# Reading a galectin interface through nanobody swaps

The surface this nanobody covers is a patch of strands and adjoining loops on a galectin from Rhabditida, where aromatic and charged side chains lie close together. The structures and outcomes here are model-based predictions, untested by experiment.

Target sequence: MAVAELKPGKRLDISALPTGKRVNINLYRENKEYALQVSIRFNEGAIVRNAMNNNVWGKEEREGIMPISKGEVFDVTIINEQFSFQIFFNGKRFAAFSHRGSPNDIKTLEIDGDVEIHTVTINDAPGI

Starting nanobody: QVQLQESGGGSVQPGGSLTLSCAASGYTSSDYLVGWFRQAPGKENEGVAAIRLSSGSTTYADSVKGRFTISRDNAKDTVYLRMNSLKPEDTAIYYCASMDLFSSSPSPFEYWGQGTQVTVSS

Modelled complex:
């Protein structure tokens, strides 16, 4: 699923129903490397965040208590800011992910895994 | 409670250099993103540079890239902004701010210093 460019000052809102063990939300740079992957892993009890540079995955960020349950609809918001992504689940801040590349080079959204996607929107994030 | 104090501001001529310091106390984690922000008179606050304390990874605004360098000394809980090739448009109050990357706080940059004035004029 390709979407419009997600520049600083934009927010991505997803409503979805997780149906299995893993849901990945992938944000790609123009060169198709991961600017951010948010990997919801119910079988590990973790939401794993990472990025890829020069074909190498960076250090995984696993901090935080799993905020959502398999089989229940959830909302996730990813706000692109100058220095980081802000990640919210069900309206509550979960974590930030400091940029590991240009904040202006977010070109493509992909959502994959065991998930039914209900809505995907990109809007301005006024008051950031 | 995290507290931040900037220092090192002053007046310089165009082309000059200054180094700002942001001394912190009260960090409960080594995984903060510390940013420098600036506000010129009549303008919106803008981000200048940020550094992740655990990794040393940095990000810069395009307007300062190549001229400014952000660094850290985690033993002293201090972040620095080395500013070279200063221009009149760099004139502003400079603030440091910190974000706990993994807290559930509703505000991303939750802690702010009081600011230090930088003036670049001939």
């Amino acid at each position: 699923m390709a979407v419009a460019e997600l520049k600083p000052g934009k927010r991505l809102d997803i409503s979805a129903l997780p149906t299995g063990k893993r849901v990945n939300i992938n944000l790609y740079r123009e060169n198709k490397e991961y600017a951010l992957q948010v990997s919801i892993r119910f079988n590990e009890g973790a939401i794993v965040r990472n990025a890829m540079n020069n074909n190498v995955w960076g250090k995984e960020e696993r901090e935080g208590i799993m905020p959502i349950s398999k089989g229940e609809v959830f909302d996730v918001t990813i706000i692109n800011e100058q220095f980081s992504f802000q990640i919210f689940f069900n309206g509550k801040r979960f974590a930030a992910f400091s940029h590991r590349g240009s904040p202006n080079d977010i070109k493509t959204l992909e959502i994959d895994g065991d998930v039914e996607i209900h809505t995907v929107t990109i809007n301005d994030a006024p008051g950031i | 409670q995290v507290q931040l104090q900037e220092s090192g501001g002053g007046s310089v001529q165009p082309g000059g250099s200054l180094t700002l310091s942001c001394a912190a106390s009260g960090y409960t984690s080594s995984d903060y993103l510390v940013g420098w922000f600036r506000q010129a008179p009549g303008k919106e606050n803008e981000g200048v540079a940020a550094i992740r304390l655990s990794s040393g990874s940095t990000t810069y605004a395009d307007s300062v890239k190549g001229r400014f360098t952000i660094s850290r000394d985690n033993a002293k809980d201090t972040v620095y902004l080395r500013m070279n090739s200063l221009k009149p448009e760099d004139t502003a109050i400079y603030y440091c701010a910190s974000m706990d990357l993994f807290s559930s706080s509703p505000s991303p940059f939750e802690y702010w210093g009081q600011g230090t004035q930088v003036t670049v004029s001939s």

Numbering runs sequentially along each chain rather than following an antibody scheme. Every swap is in the binder, and each round is compared with the current lead, the best design so far.

## Round 1: serine 104 to threonine and serine 107 to arginine

How do these two CDR3 swaps affect affinity for the target?

Prediction: Affinity increases. Ser104 only grazes the target's Arg93, whereas Thr104, with its extra methyl group, rests against the target's Lys92. Position 107 makes no lasting contact before or after. This round cannot divide the credit, and both swaps carry forward.

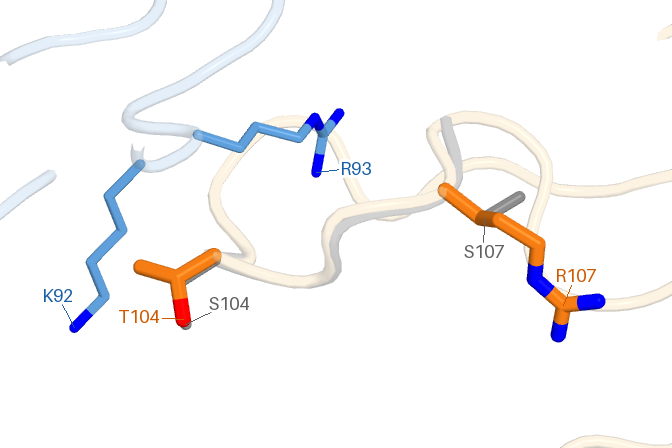
Serine 104 to threonine and serine 107 to arginine, with target Lys92 and Arg93; close-ups show old side chains gray, new ones orange and target residues blue. These views use one predicted model apiece and draw its polar contacts as dashes; a bond that most other predictions lack is treated as absent in the text.

## Round 2: proline 108 to alanine

How would you characterise the impact of this CDR3 swap on the bound state?

Prediction: The bound state is essentially unaltered. Both residues lie against the target's Gln86, suggesting that the proline ring is dispensable. The current lead retains Pro108.

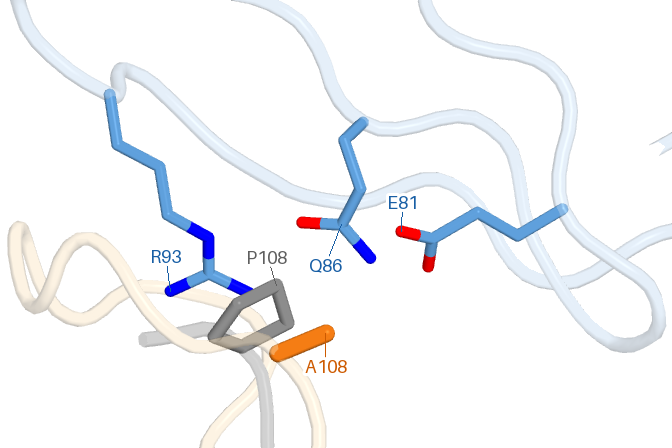
Proline 108 to alanine, with target Glu81, Gln86 and Arg93.

## Round 3: serine 29 to asparagine

Would you keep this CDR1 variant or drop it?

Prediction: Keep it; binding improves. Neither residue touches the target consistently, so the contacts do not explain the gain. Asn29 joins the current lead.

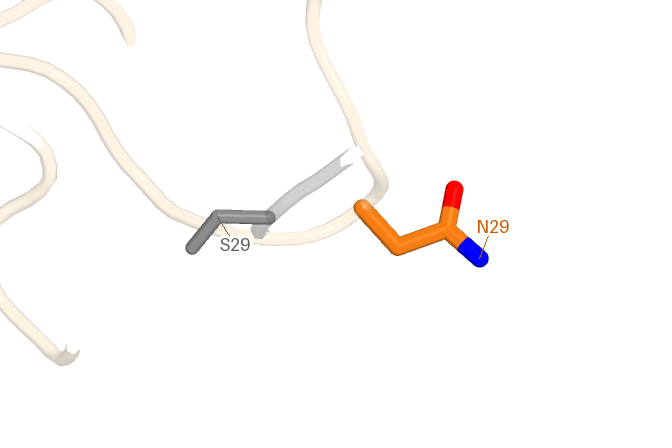
Serine 29 to asparagine, with no target residue near enough to draw.

## Round 4: phenylalanine 102 to methionine

True or false: this CDR3 swap changes binding very little.

Prediction: False; binding deteriorates sharply. Both side chains press against the target's Glu63, but flexible methionine may be a poor substitute for a flat, rigid ring. Phe102 stays.

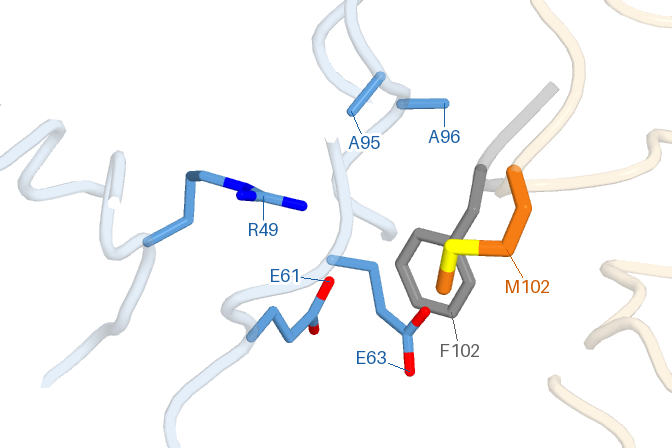
Phenylalanine 102 to methionine, with target Arg49, Glu61, Glu63, Ala95 and Ala96.

## Round 5: aspartate 100 to serine

Would you expect this CDR3 swap to destabilise the complex?

Prediction: Yes, the complex is likely destabilised. The backbone hydrogen bond to the target's Arg93 survives, and the binder's Met99 even gains contact with the target's Ala96. Aspartate may contribute through its charge or by shaping the loop, though the contacts show neither. Asp100 stays.

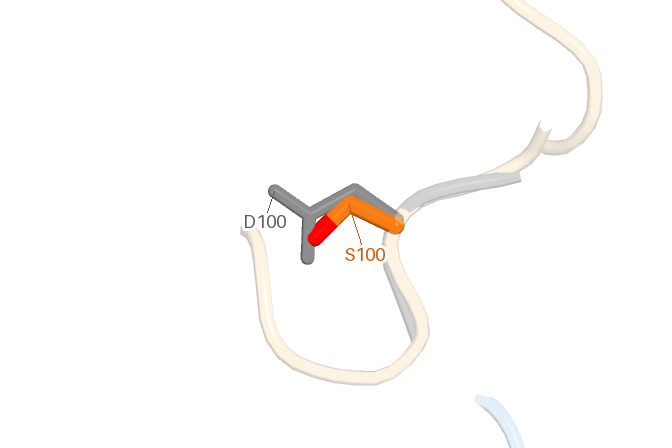
Aspartate 100 to serine, with no target residue near enough to draw.

## Round 6: leucine 33 to methionine and alanine 50 to isoleucine

Evaluate the effect of these CDR1 and CDR2 swaps on affinity.

Prediction: Affinity decreases greatly. Leu33 touches the target's Phe83 and Ser98, while Met33 reaches only Ser98. Ile50 meets Phe83 as alanine does, but the binder's framework Phe37 loses that ring, and its Arg52 loses a hydrogen bond to Ser98. The snug fit around Phe83 seems disturbed, though neither swap alone can be blamed. Both are dropped.

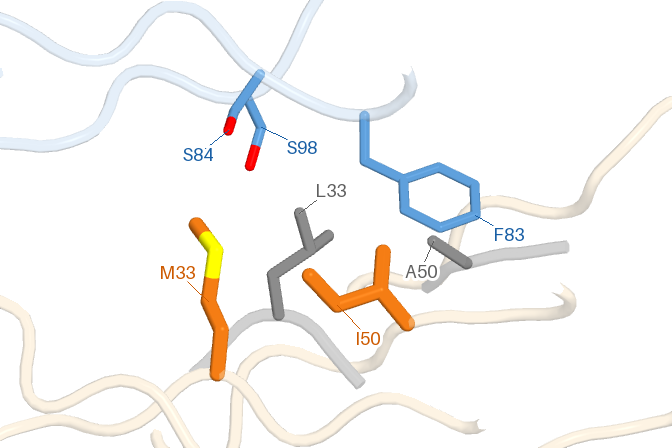
Leucine 33 to methionine and alanine 50 to isoleucine, with target Phe83, Ser84 and Ser98.

## Round 7: serine 105 to proline

What does this CDR3 swap do to the bound state?

Prediction: The bound state is strongly destabilised. Ser105 hydrogen-bonds through its backbone to the target's Arg93. The variant cannot be placed reliably on the target, so its contacts are unknown, but proline's restricted backbone may distort the loop. Ser105 stays.

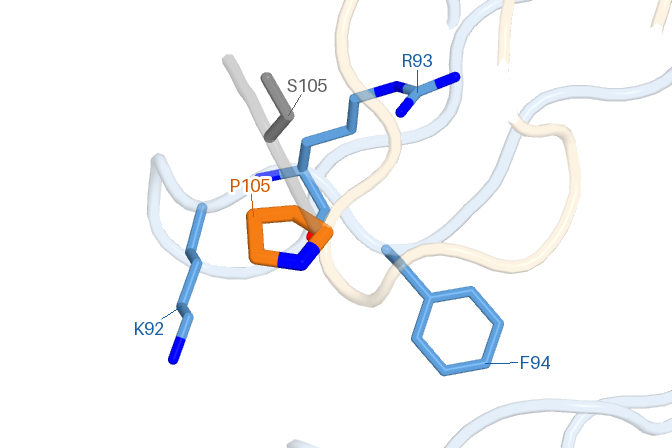
Serine 105 to proline, laid onto the earlier design's pose, with target Lys92, Arg93 and Phe94.

## Round 8: aspartate 100 to tyrosine

Would you keep or drop this CDR3 variant?

Prediction: Drop it; binding suffers. The backbone hydrogen bond to the target's Arg93 gives way to a glancing contact. Elsewhere, the binder's Arg52 loses its bond to the target's Ser98, and the binder's Asp31 nears the target's similarly charged Glu63. With small serine and large tyrosine both falling short, aspartate's charge or shape probably matters.

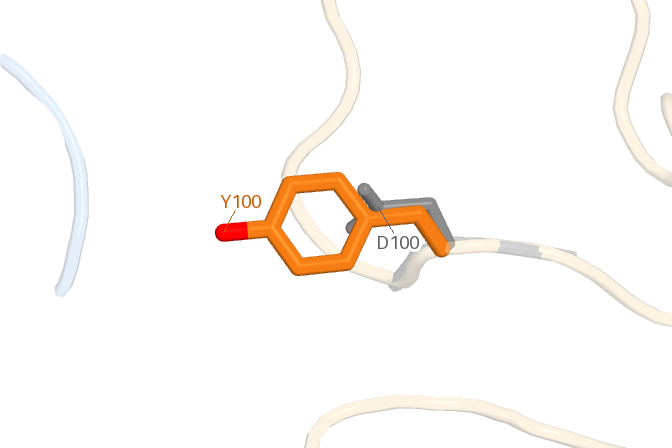
Aspartate 100 to tyrosine, with no target residue near enough to draw.

## Round 9: threonine 104 to serine

True or false: restoring this CDR3 serine makes little difference to binding.

Prediction: False; binding deteriorates. Threonine's packing against the target's Lys92 fades to light contact with Lys92 and Arg93. New contacts from the binder's Ser103 to Arg93, and from its Pro108 to the target's Glu81, do not compensate. This isolates a benefit of Thr104, plausibly from its methyl group, and threonine stays.

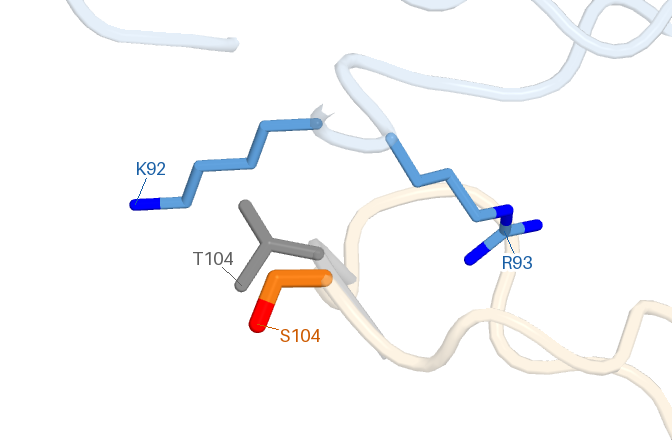
Threonine 104 to serine, with target Lys92 and Arg93.

## Round 10: alanine 50 to glutamine

Would you expect this CDR2 swap to destabilise the complex?

Prediction: Yes, and probably severely. Ala50 sits against the target's Phe83, while no trustworthy pose emerges for the glutamine variant. A longer, polar side chain likely crowds that hydrophobic ring, and crowding would also fit the result with isoleucine. Ala50 stays.

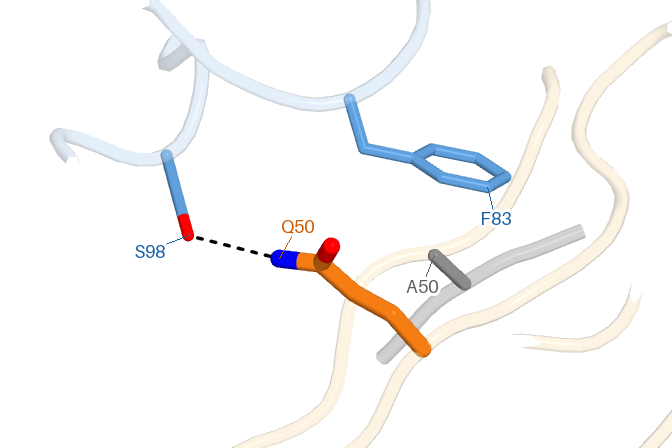
Alanine 50 to glutamine, with target Phe83 and Ser98.

## Round 11: serine 105 to glycine

Evaluate the effect of this CDR3 swap on affinity.

Prediction: Affinity decreases. Glycine preserves the backbone hydrogen bond to the target's Arg93, so the contacts leave the loss unexplained. Perhaps glycine loosens a loop that proline constrains too much. Ser105 stays.

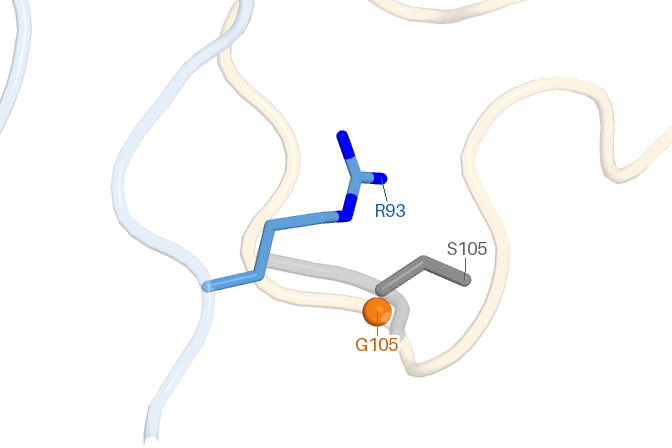
Serine 105 to glycine, with target Arg93.

## Round 12: arginine 52 to aspartate

How would you characterise the impact of this CDR2 swap on the bound state?

Prediction: The bound state is stabilised. Arg52 forms a salt bridge with the target's Glu61 but lies near the target's positive Arg100. Asp52 escapes that repulsion and packs against the target's Ser98, keeping the hydrogen bond to it. The binder's Ser54 gains a hydrogen bond to the target's Lys59, and its Thr59 meets the target's Pro103.

The shorter side chain may let CDR2 settle closer. That apparently outweighs the lost bridge and two unfavorable pairings, Asp52 near Glu61 and the binder's Asp31 near the target's Glu63. Asp52 joins the current lead.

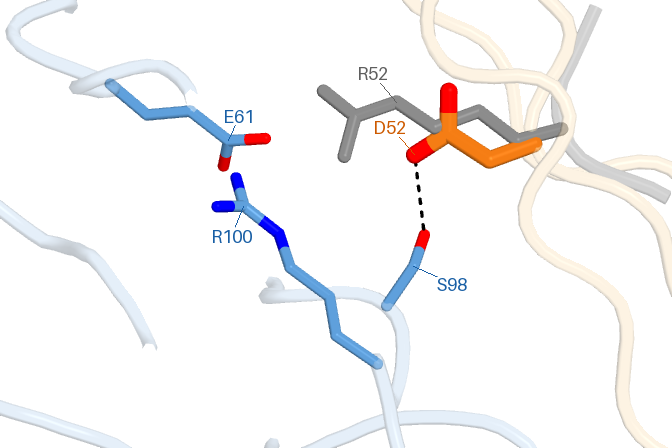
Arginine 52 to aspartate, with target Glu61, Ser98 and Arg100.

## Round 13: phenylalanine 102 to tyrosine

Would you keep this CDR3 variant or drop it?

Prediction: Either way; binding hardly shifts. Phe102 lies against the target's Glu61 and Glu63. Tyrosine keeps the Glu63 contact and hydrogen-bonds to Glu61, while the binder's Ser105 loses its backbone bond to the target's Arg93. Either ring seems to serve, and the current lead retains Phe102.

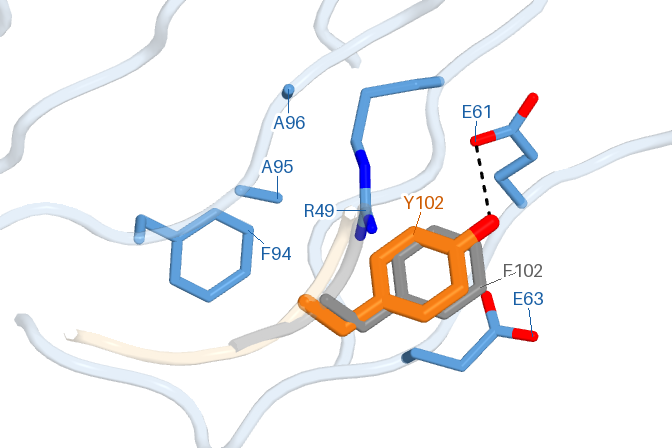
Phenylalanine 102 to tyrosine, with target Arg49, Glu61, Glu63 and Phe94 to Ala96.

## Round 14: proline 108 to alanine

True or false: in the current lead, this CDR3 swap changes binding very little.

Prediction: True. Proline rests on the target's Gln86, whereas alanine now only brushes Gln86 and Glu81, suggesting that this contact contributes little. Pro108 remains.

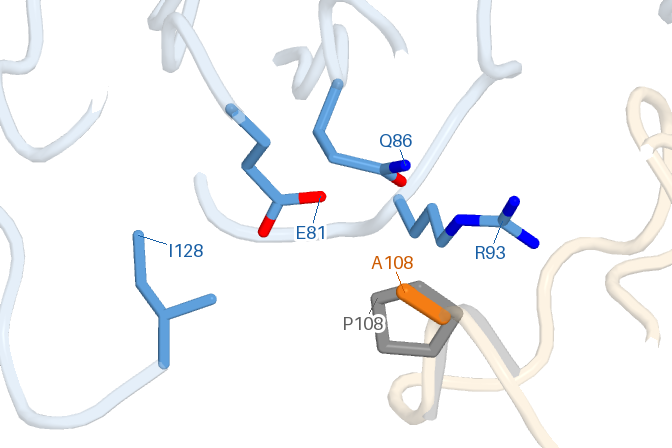
Proline 108 to alanine, with target Glu81, Gln86, Arg93 and Ile128.

## Round 15: phenylalanine 102 to arginine and threonine 104 to serine

Would you expect these CDR3 swaps to destabilise the complex?

Prediction: Yes, stability likely falls. Arg102 touches the target's Glu63 and forms a salt bridge with it, but loses phenylalanine's contact with Glu61. Thr104 here only skims the target's Arg93 and Phe94, and serine just Arg93. Because Ser104 alone is unfavorable in round 9, arginine's own effect is uncertain. Both swaps are dropped.

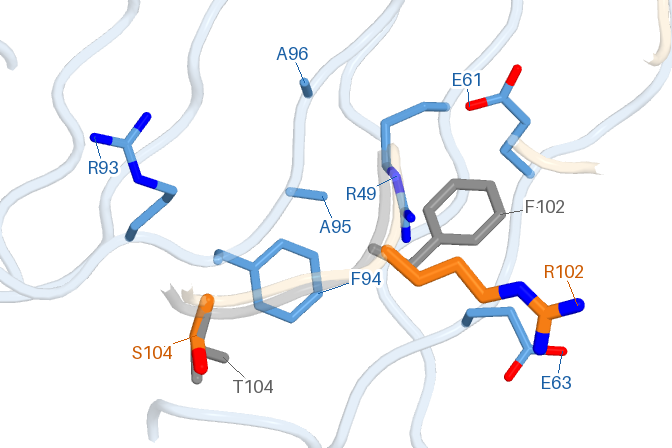
Phenylalanine 102 to arginine and threonine 104 to serine, with target residues including Glu61, Glu63, Arg93 and Phe94.

## Round 16: leucine 33 to histidine

Evaluate the effect of this CDR1 swap on affinity.

Prediction: Affinity decreases greatly. Histidine keeps leucine's contacts with the target's Phe83 and Ser98 and adds a hydrogen bond to Ser98. The binder's Met99 and Phe102 also gain contact with the target's Ala96 and Ala95, respectively. However, the binder's Ser54, Thr59 and Phe102 lose hold of the target's Lys59, Pro103 and Glu61, respectively. A polar ring may shift the fit where leucine's hydrophobic shape sits well. Leu33 stays.

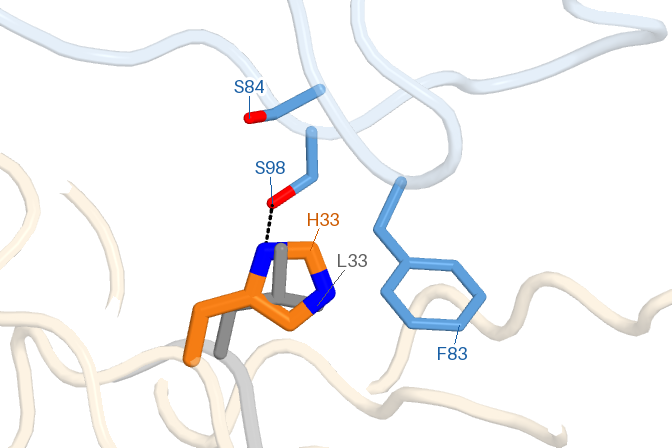
Leucine 33 to histidine, with target Phe83, Ser84 and Ser98.

## What this target wants from a binder

The best design is the lead from round 12, carrying Asn29, Asp52, Thr104 and Arg107. It has a confidently modelled interface and is predicted to bind far better than the start.

Final nanobody: QVQLQESGGGSVQPGGSLTLSCAASGYTNSDYLVGWFRQAPGKENEGVAAIDLSSGSTTYADSVKGRFTISRDNAKDTVYLRMNSLKPEDTAIYYCASMDLFSTSPRPFEYWGQGTQVTVSS

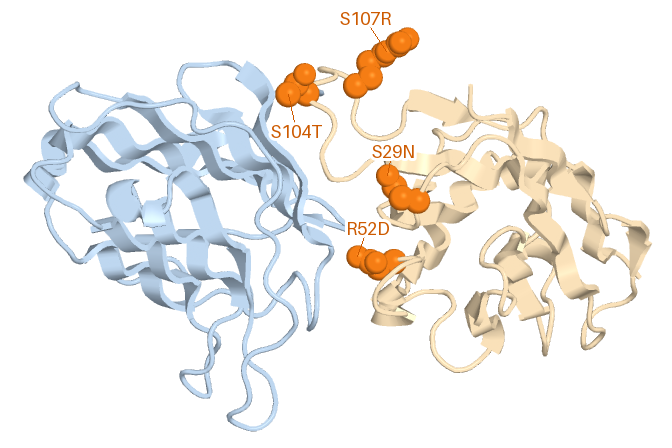
The final complex, with the target pale blue, the binder pale orange and side chains that differ from the start as orange spheres.

The predictions favor a close, largely hydrophobic fit around the target's Phe83, supplied by the binder's Leu33, Phe37, Ala50, Thr59 and Phe109. They support keeping leucine at 33 and avoiding bulk at 50. At binder position 52, they prefer short aspartate beside the target's Ser98 to arginine.

In CDR3, the backbones of Asp100, Ser103 and Ser105 bond to the target's Arg93, and Leu101 pairs with the backbone of the target's Ala96. The predictions favor aspartate at 100, an aromatic ring rather than methionine at 102, threonine at 104, and serine rather than proline or glycine at 105. Position 108 tolerates alanine, Asn29 helps without a visible contact, and Arg107's own contribution is unknown. They give no reason to chase an extra hydrogen bond or salt bridge at the expense of the surrounding fit.